Designing a minibinder for a chlamydial chaperone

The surface the binder covers is a mostly helical stretch of type III secretion specific chlamydia chaperone 3, from Parachlamydiales. It mixes hydrophobic and charged side chains and takes in a loop at the target's N-terminus. The binder lays two helices across it.

Target sequence: MDRMEEFQIPKDVIKKLKNVDLIRQEMSEGKNLKDIIGYTDETMEKFYGAAYRLFQAKEYEKASDAFLFLTTLDPQVHNYWLGLGMSEQLKKEYEGALVAYGMAVMTEMSNPVPHYHSASCYLAVGDDENAKASLLLAIEYAGEQEHFFKIKQQAESALTQLSK

Starting binder, 65 residues: MKLSKKSKKILVKRFKRFAKYLFKRWFKNNGDSSKSEIKEFEKEFNELVEIIAKYVFEIFKLLKI

Predicted starting complex, target first:
């Protein structure tokens, strides 16, 4: 029938994917797995929607699995890493959350959001020094941008509490 | 970052959990597909999931983490 069952994959692509050296070479040339598999932006959005719904349902272990799957297919998408980090954080897996937030920073270097969440992880494990550093970065990158005012206020409040 | 054999098995399990959710969501009350067609799609997608899990290490290596 219709080959576009959202994530149907040709058998020759599956065979190609079993050759790790070939895929490593293609990824070193700038392709990501979603490109090699042939997933469209529409299909990736449906996978993201599924991951987001798991997160909203507070199924954080399954949401983490979904966001990790997404980062593996396309490691350049900020919200995949942010979703992974937030899912891990809500599982209280702070080390893994901090790795994911670090990757989110690498995808959008001037975005304050992963710095704010990293600070929350550091606070939870009692690492006040790194929490302060992360809060300062969140404040700096939020700047005077209106859509970051709430995060900036939250970061400033948290920084004040740490200074007492 | 290096993945151990144990870590690769854990990643496969994690990705299969998401695959199971996708299949429940996509094919629940699917009137057009037979049970054997759905089962065949599930097999093929689970094979892909196993393959994708081993590329987590290659992705992190290219990102120089």
């Amino acid at each position: 029938m219709d080959r576009m069952e959202e994530f149907q994959i040709p058998k020759d692509v599956i065979k190609k994917l079993k050759n790790v050296d070939l895929i490593r070479q293609e990824m070193s040339e700038g392709k990501n797995l979603k490109d090699i598999i042939g997933y469209t932006d529409e299909t990736m959005e449906k996978f993201y929607g599924a991951a987001y719904r798991l997160f909203q349902a507070k199924e954080y272990e399954k949401a983490s699995d979904a966001f990790l799957f997404l980062t593996t297919l396309d490691p350049q998408v900020h919200n995949y890493w942010l979703g992974l980090g937030m899912s891990e954080q809500l599982k209280k897996e702070y080390e893994g959350a901090l790795v994911a937030y670090g990757m989110a920073v690498m995808t959008e270097m001037s975005n304050p959001v992963p710095h704010y969440h990293s600070a929350s992880c550091y606070l939870a494990v009692g690492d006040d020094e790194n929490a302060k550093a992360s809060l300062l970065l969140a404040i700096e990158y939020a700047g005077e941008q209106e859509h970051f005012f709430k995060i900036k206020q939250q970061a400033e409040s948290a920084l004040t509490q740490l200074s007492k | 970052m290096k993945l151990s054999k144990k870590s690769k098995k854990i990643l496969v399990k994690r990705f299969k959990r998401f695959a199971k959710y996708l299949f429940k969501r996509w094919f629940k009350n699917n009137g057009d597909s037979s049970k054997s067609e759905i089962k065949e799609f599930e097999k093929e997608f689970n094979e892909l999931v196993e393959i994708i899990a081993k590329y987590v290490f290659e992705i992190f290596k290219l990102l120089k983490i």

All structures and changes in binding described here come from computer prediction, and none has been measured in a lab. Each variant is built on the best design so far, the incumbent, and compared with it. Swaps are always in the binder, and the residues they are said to contact belong to the target.

1. What does R25E, in the first helix, do to the starting design? Predicted affinity increases. The arginine lay against the target's R53, putting like charges side by side, whereas glutamate forms a salt bridge with it. Turning repulsion into attraction is the likely reason for the gain, and this variant becomes the incumbent.

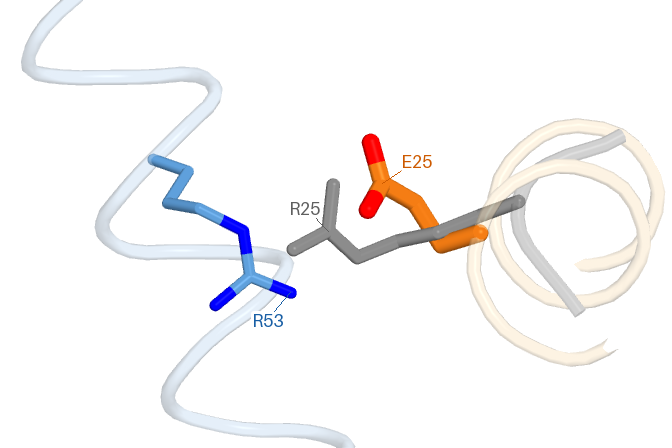
R25E beside the target's R53, with the old side chain in gray, the new one in orange and target residues in blue. Each close-up shows one of several predicted models, with close polar atoms joined by dashes; only those that persist from model to model count as bonds in the text.

2. How does L22W, in the same helix, fare? It is expected to be a weaker binder. Leucine rests on the target's F47, and tryptophan reaches F7 and A50 as well, but the binder's F18 loses touch with the target's L54. The bulky ring may gain its contacts by disturbing a neighbor's fit. Leucine stays.

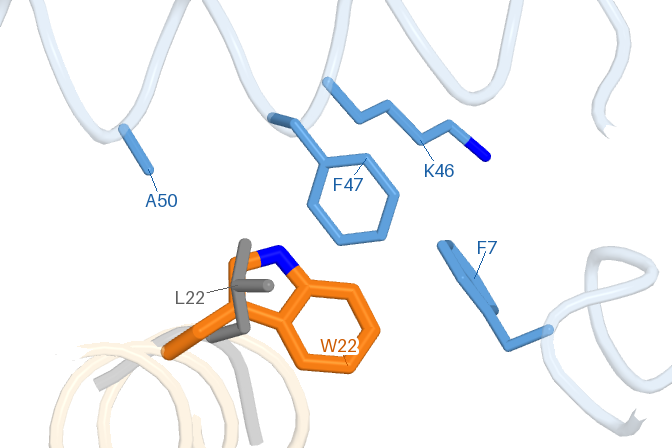
L22W with target residues F7, K46, F47 and A50.

3. What follows from I59V/F60Y, late in the second helix? This variant is expected to be a stronger binder and takes over as incumbent. Valine gives up isoleucine's contact with M27 but holds on to T72 and P75. Tyrosine keeps the aromatic contact with W81 and adds L68. A shorter side chain beside a longer one may suit this patch, though neither swap can be credited separately.

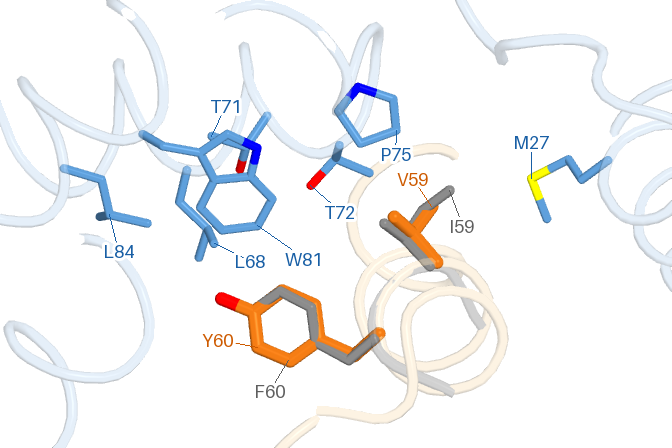
I59V/F60Y among target residues M27, L68, T72, P75 and W81.

4. What happens with W26K/E58D, one swap in each helix? Predicted affinity decreases sharply, so the incumbent stands. Like the tryptophan, K26 touches F7, and it adds M4 and a salt bridge to E6. D58 preserves glutamate's salt bridge to R24 and lies against M27. These local contacts do not explain the drop, although the binder's I52 does come away from the target's F69 and L73.

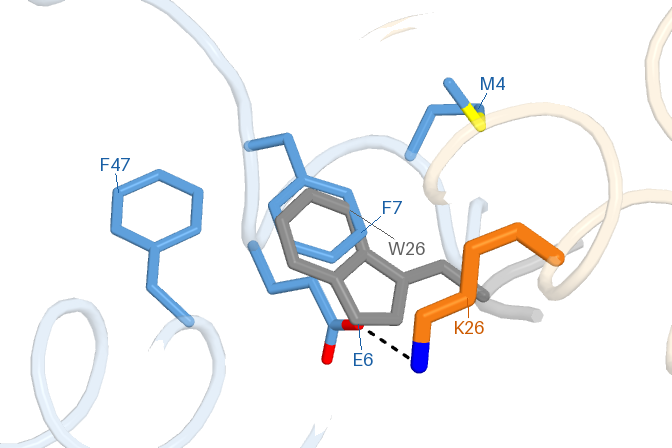
W26K with target residues M4, E6, F7 and F47.

5. Does S4T/L62I change anything? Predicted affinity is essentially unchanged, and neither swap is kept. Position 4, in the binder's opening loop, makes no lasting contact as serine or threonine. Near the end of the second helix, isoleucine retains leucine's contact with M27 but not with S28, a difference this edge of the interface seems to tolerate.

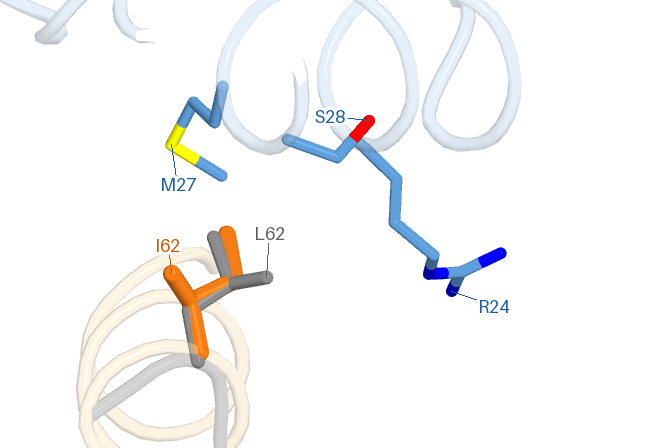
L62I near target residues R24, M27 and S28.

6. Where does S33Y/I52L leave the design? It is expected to bind about as well as the incumbent, which remains in place. In the loop between the helices, serine only grazes M4, while tyrosine settles against it. In the second helix, leucine keeps isoleucine's contacts with I37, F69 and L73 and trades T72 for L33. The hydrophobic patch appears to accept either shape here, unless the two swaps offset each other.

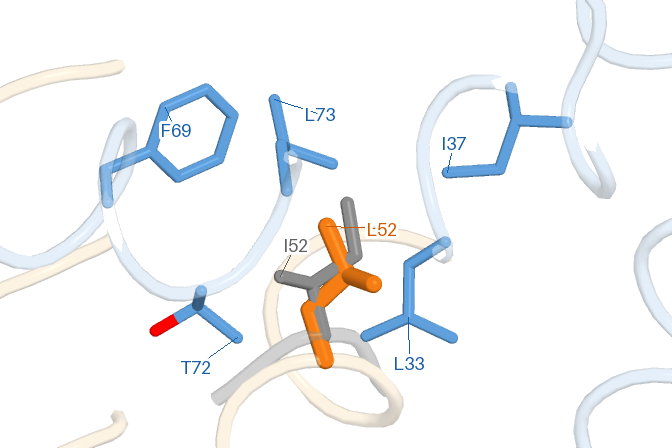
I52L among target residues L33, I37, F69, T72 and L73.

7. What is the result of F15L/S33Y/E44Q? Predicted affinity decreases steeply, and the variant is dropped. In the incumbent, F15 of the first helix sits on L68 and F69, while E44 of the second forms a salt bridge with the target's K11. The variant cannot be placed on the target reliably, so its contacts cannot be read. Having appeared without harm in variant 6, S33Y is the least likely cause.

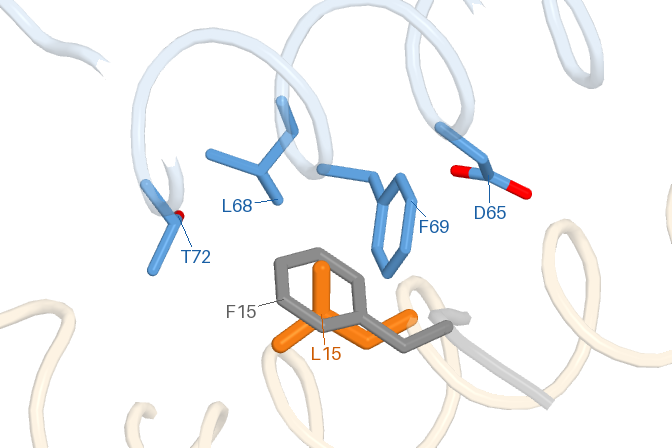
F15L with target residues D65, L68, F69 and T72.

8. And F15L/E44Q, with the loop serine left alone? This too is expected to be a far weaker binder, again with no dependable position on the target. The loss therefore does not require S33Y. It could come from removing the aromatic ring that meets L68 and F69, the negative charge that meets K11, or both. The incumbent is unchanged.

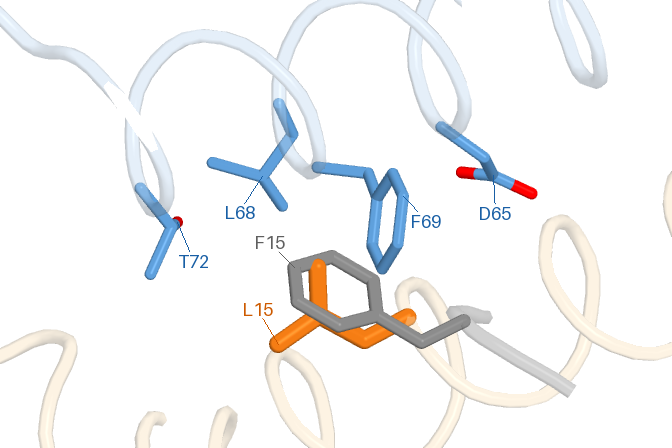
F15L shown against the target's D65, L68, F69 and T72.

9. How do two swaps in the second helix, E44Q/E58D, turn out? A large decrease in predicted affinity rules them out. Neutral glutamine cannot form the salt bridge to K11 and only brushes I9, K11 and I14. D58 still pairs with R24, but the binder's I52 loses L73 and its V56 loses T72. The shorter acid may shift the helix to reach its partner, though the lost charge at 44 could equally be responsible.

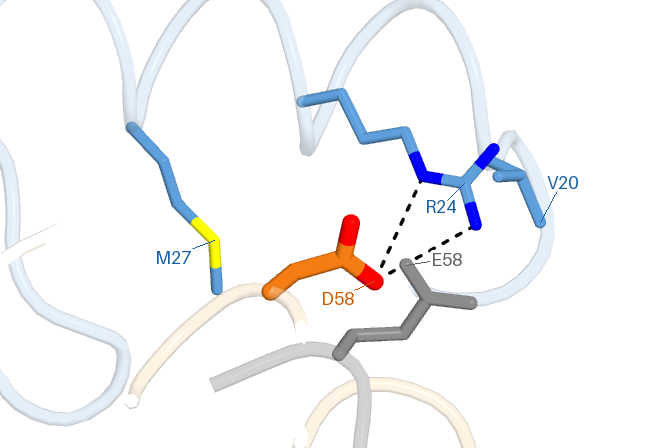
E58D near target residues V20, R24 and M27.

10. What comes of F27W/I51V/E58F? The variant is expected to be a weaker binder and is set aside. In the first helix, phenylalanine at 27 touches R3 and M4, whereas tryptophan finds no stable contact. Valine at 51 keeps isoleucine's partners, L17 and K18. F58 lies against R24 and M27 but cannot form a salt bridge, and the binder's E47 also loses its bridge to K18. Any of these losses might contribute.

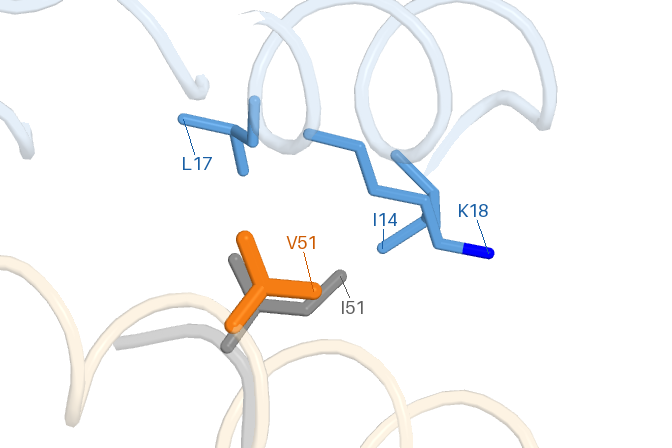
I51V beside target residues I14, L17 and K18.

11. What about pairing S33Y/L62I? Predicted affinity holds about level, so the incumbent stays. Y33 goes well beyond serine's glancing contact, resting on M4 and hydrogen bonding to its backbone and to E5. I62 touches M27 and S28, just as leucine does. Extra hydrogen bonds need not help, perhaps because exposed polar groups are already well served by water.

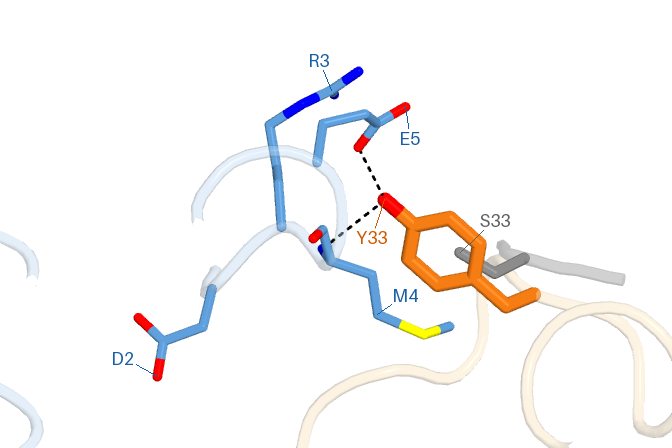
S33Y with target residues D2, R3, M4 and E5.

12. What does the single swap A19L, in the first helix, bring? It is expected to be a much weaker binder, and alanine is retained. Neither residue makes a sustained contact with the target, yet the binder's R17, F45 and I52 lose the target's K62, F47 and L73, respectively. One plausible inference is that leucine crowds the binder's own core and alters how its helices sit.

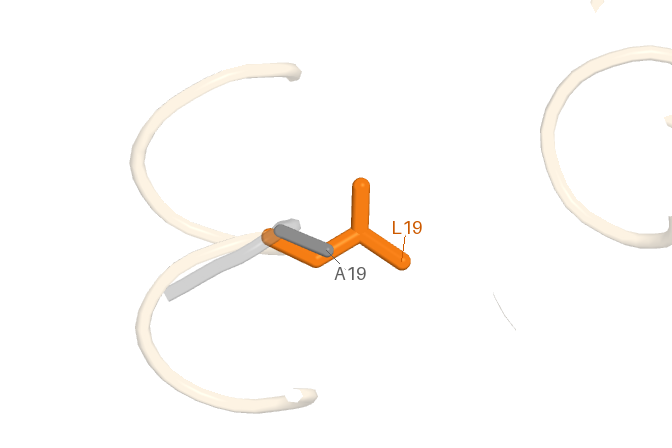
A19L, with no target residue close enough to be drawn.

13. How does F15M/E37V compare with the incumbent? Predicted affinity decreases a great deal, and the swaps are discarded. Methionine keeps phenylalanine's contacts with L68 and F69 and adds T72. Early in the second helix, valine meets M4, which glutamate hardly reached. The contacts offer no clear explanation. A flexible chain may be a poor substitute for a rigid ring, but valine, which is less suited to helices, could also be at fault.

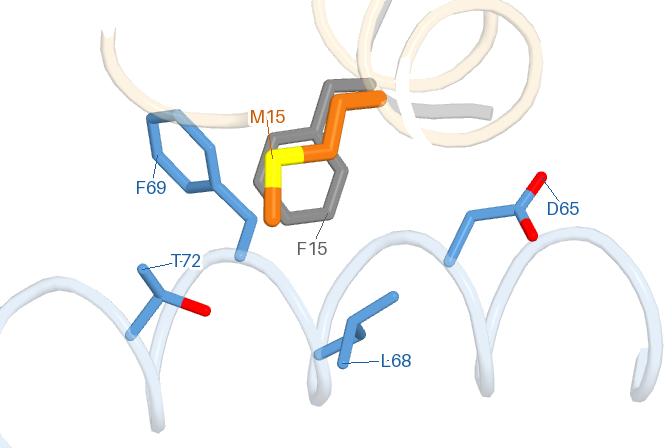
F15M with target residues D65, L68, F69 and T72.

14. What is the effect of R17S/I52L/V56L? The result is expected to be a far weaker binder and is not carried forward. Serine, in the first helix, replaces arginine's salt bridge to D65 with a hydrogen bond. L52 touches only L33, losing I37, F69, T72 and L73, and L56 scarcely reaches T72, where valine sat. The binder's I65 also leaves V99 and M103. Since I52L was tolerated in variant 6, the lost charge or the added bulk at 56 seems a likelier cause.

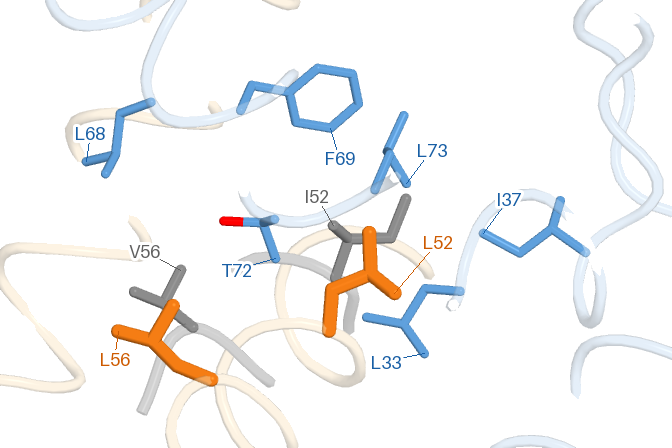
I52L/V56L among target residues L33, I37, F69, T72 and L73.

15. What does F15L do by itself? Predicted affinity decreases sharply, so phenylalanine stays. Leucine still touches L68 and F69, but the binder's F45 loses the target's I9 and F47. This swap alone is enough for a large loss, and methionine also fared badly in variant 13. Both results suggest that the broad ring fills this site, or braces the binder, better than an aliphatic chain.

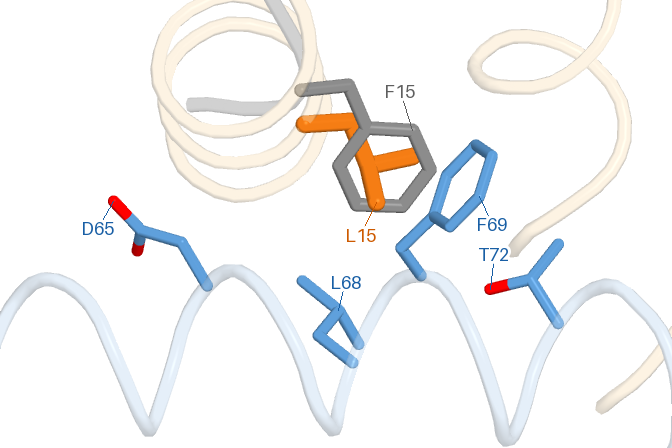
F15L beside the target's D65, L68, F69 and T72.

16. How does W26K/S33Y/E37Q perform? Predicted affinity increases, making this the new incumbent. K26 keeps tryptophan's contact with F7 and adds M4 and a salt bridge to E6, despite lying near the positive K46. Y33 covers M1 and M4, while Q37 loses glutamate's faint contact with M4. More positive charge may suit the target's acidic N-terminal loop, though no swap is isolated. That W26K works in this company casts suspicion on E58D in variant 4.

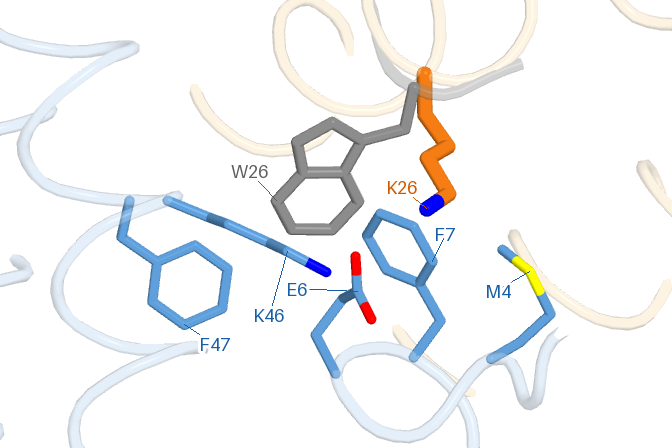
W26K among target residues M4, E6, F7, K46 and F47.

17. What do the conservative swaps L22I/E40D/E58D produce? This variant is expected to be a weaker binder, and the incumbent holds. Isoleucine at 22 keeps F47 but loses leucine's contact with F7. Position 40, in the second helix, has no lasting contact with either acid. D58 keeps both R24 and M27, so its contacts reveal no fault. Every variant containing E58D has lost ground, although it never appears alone.

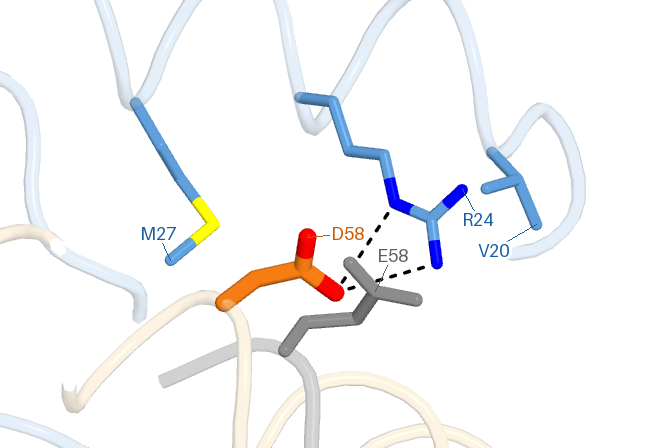
E58D with the target's V20, R24 and M27.

The best design overall is variant 16, which carries R25E/W26K/S33Y/E37Q/I59V/F60Y. It is expected to be a much stronger binder than the starting design, and its interface is predicted with confidence.

Final binder: MKLSKKSKKILVKRFKRFAKYLFKEKFKNNGDYSKSQIKEFEKEFNELVEIIAKYVFEVYKLLKI

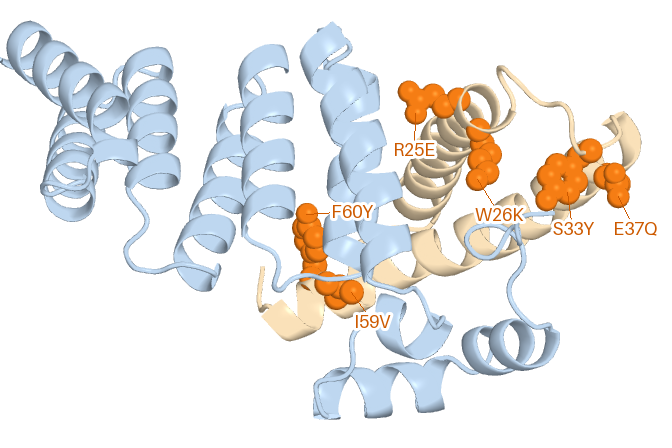
The whole final complex, with the target in pale blue, the binder in pale orange and side chains that differ from the start as orange spheres.

For this target, the predictions favor a closely fitted hydrophobic center. In the binder's first helix, that means aromatic F15 on the target's L68 and F69, with medium-sized L22 on F7 and F47. In the second, it means aliphatic I52 and V56 around T72, and V59 with aromatic Y60 toward P75 and W81. The binder's F18, Y21, L48 and Y55 also make broad contact, but are never varied.

Around that center, the predictions favor complementary charges. The clearest case is the binder's E25 opposite the target's R53. With support only from combined swaps, they also favor R17 facing D65, E44 near K11, E58 facing R24, and K26 with Y33 and Q37 toward the target's N-terminal loop.

The changes to avoid, by these predictions, are leucine in place of the ring at binder position 15, added bulk at 19 or 22, and arginine at 25. Less certainly, they include methionine at 15, removing the charge at 17 or 44, and shortening or replacing the glutamate at 58. Throughout, the predictions appear to favor good fit over simply touching more of the target.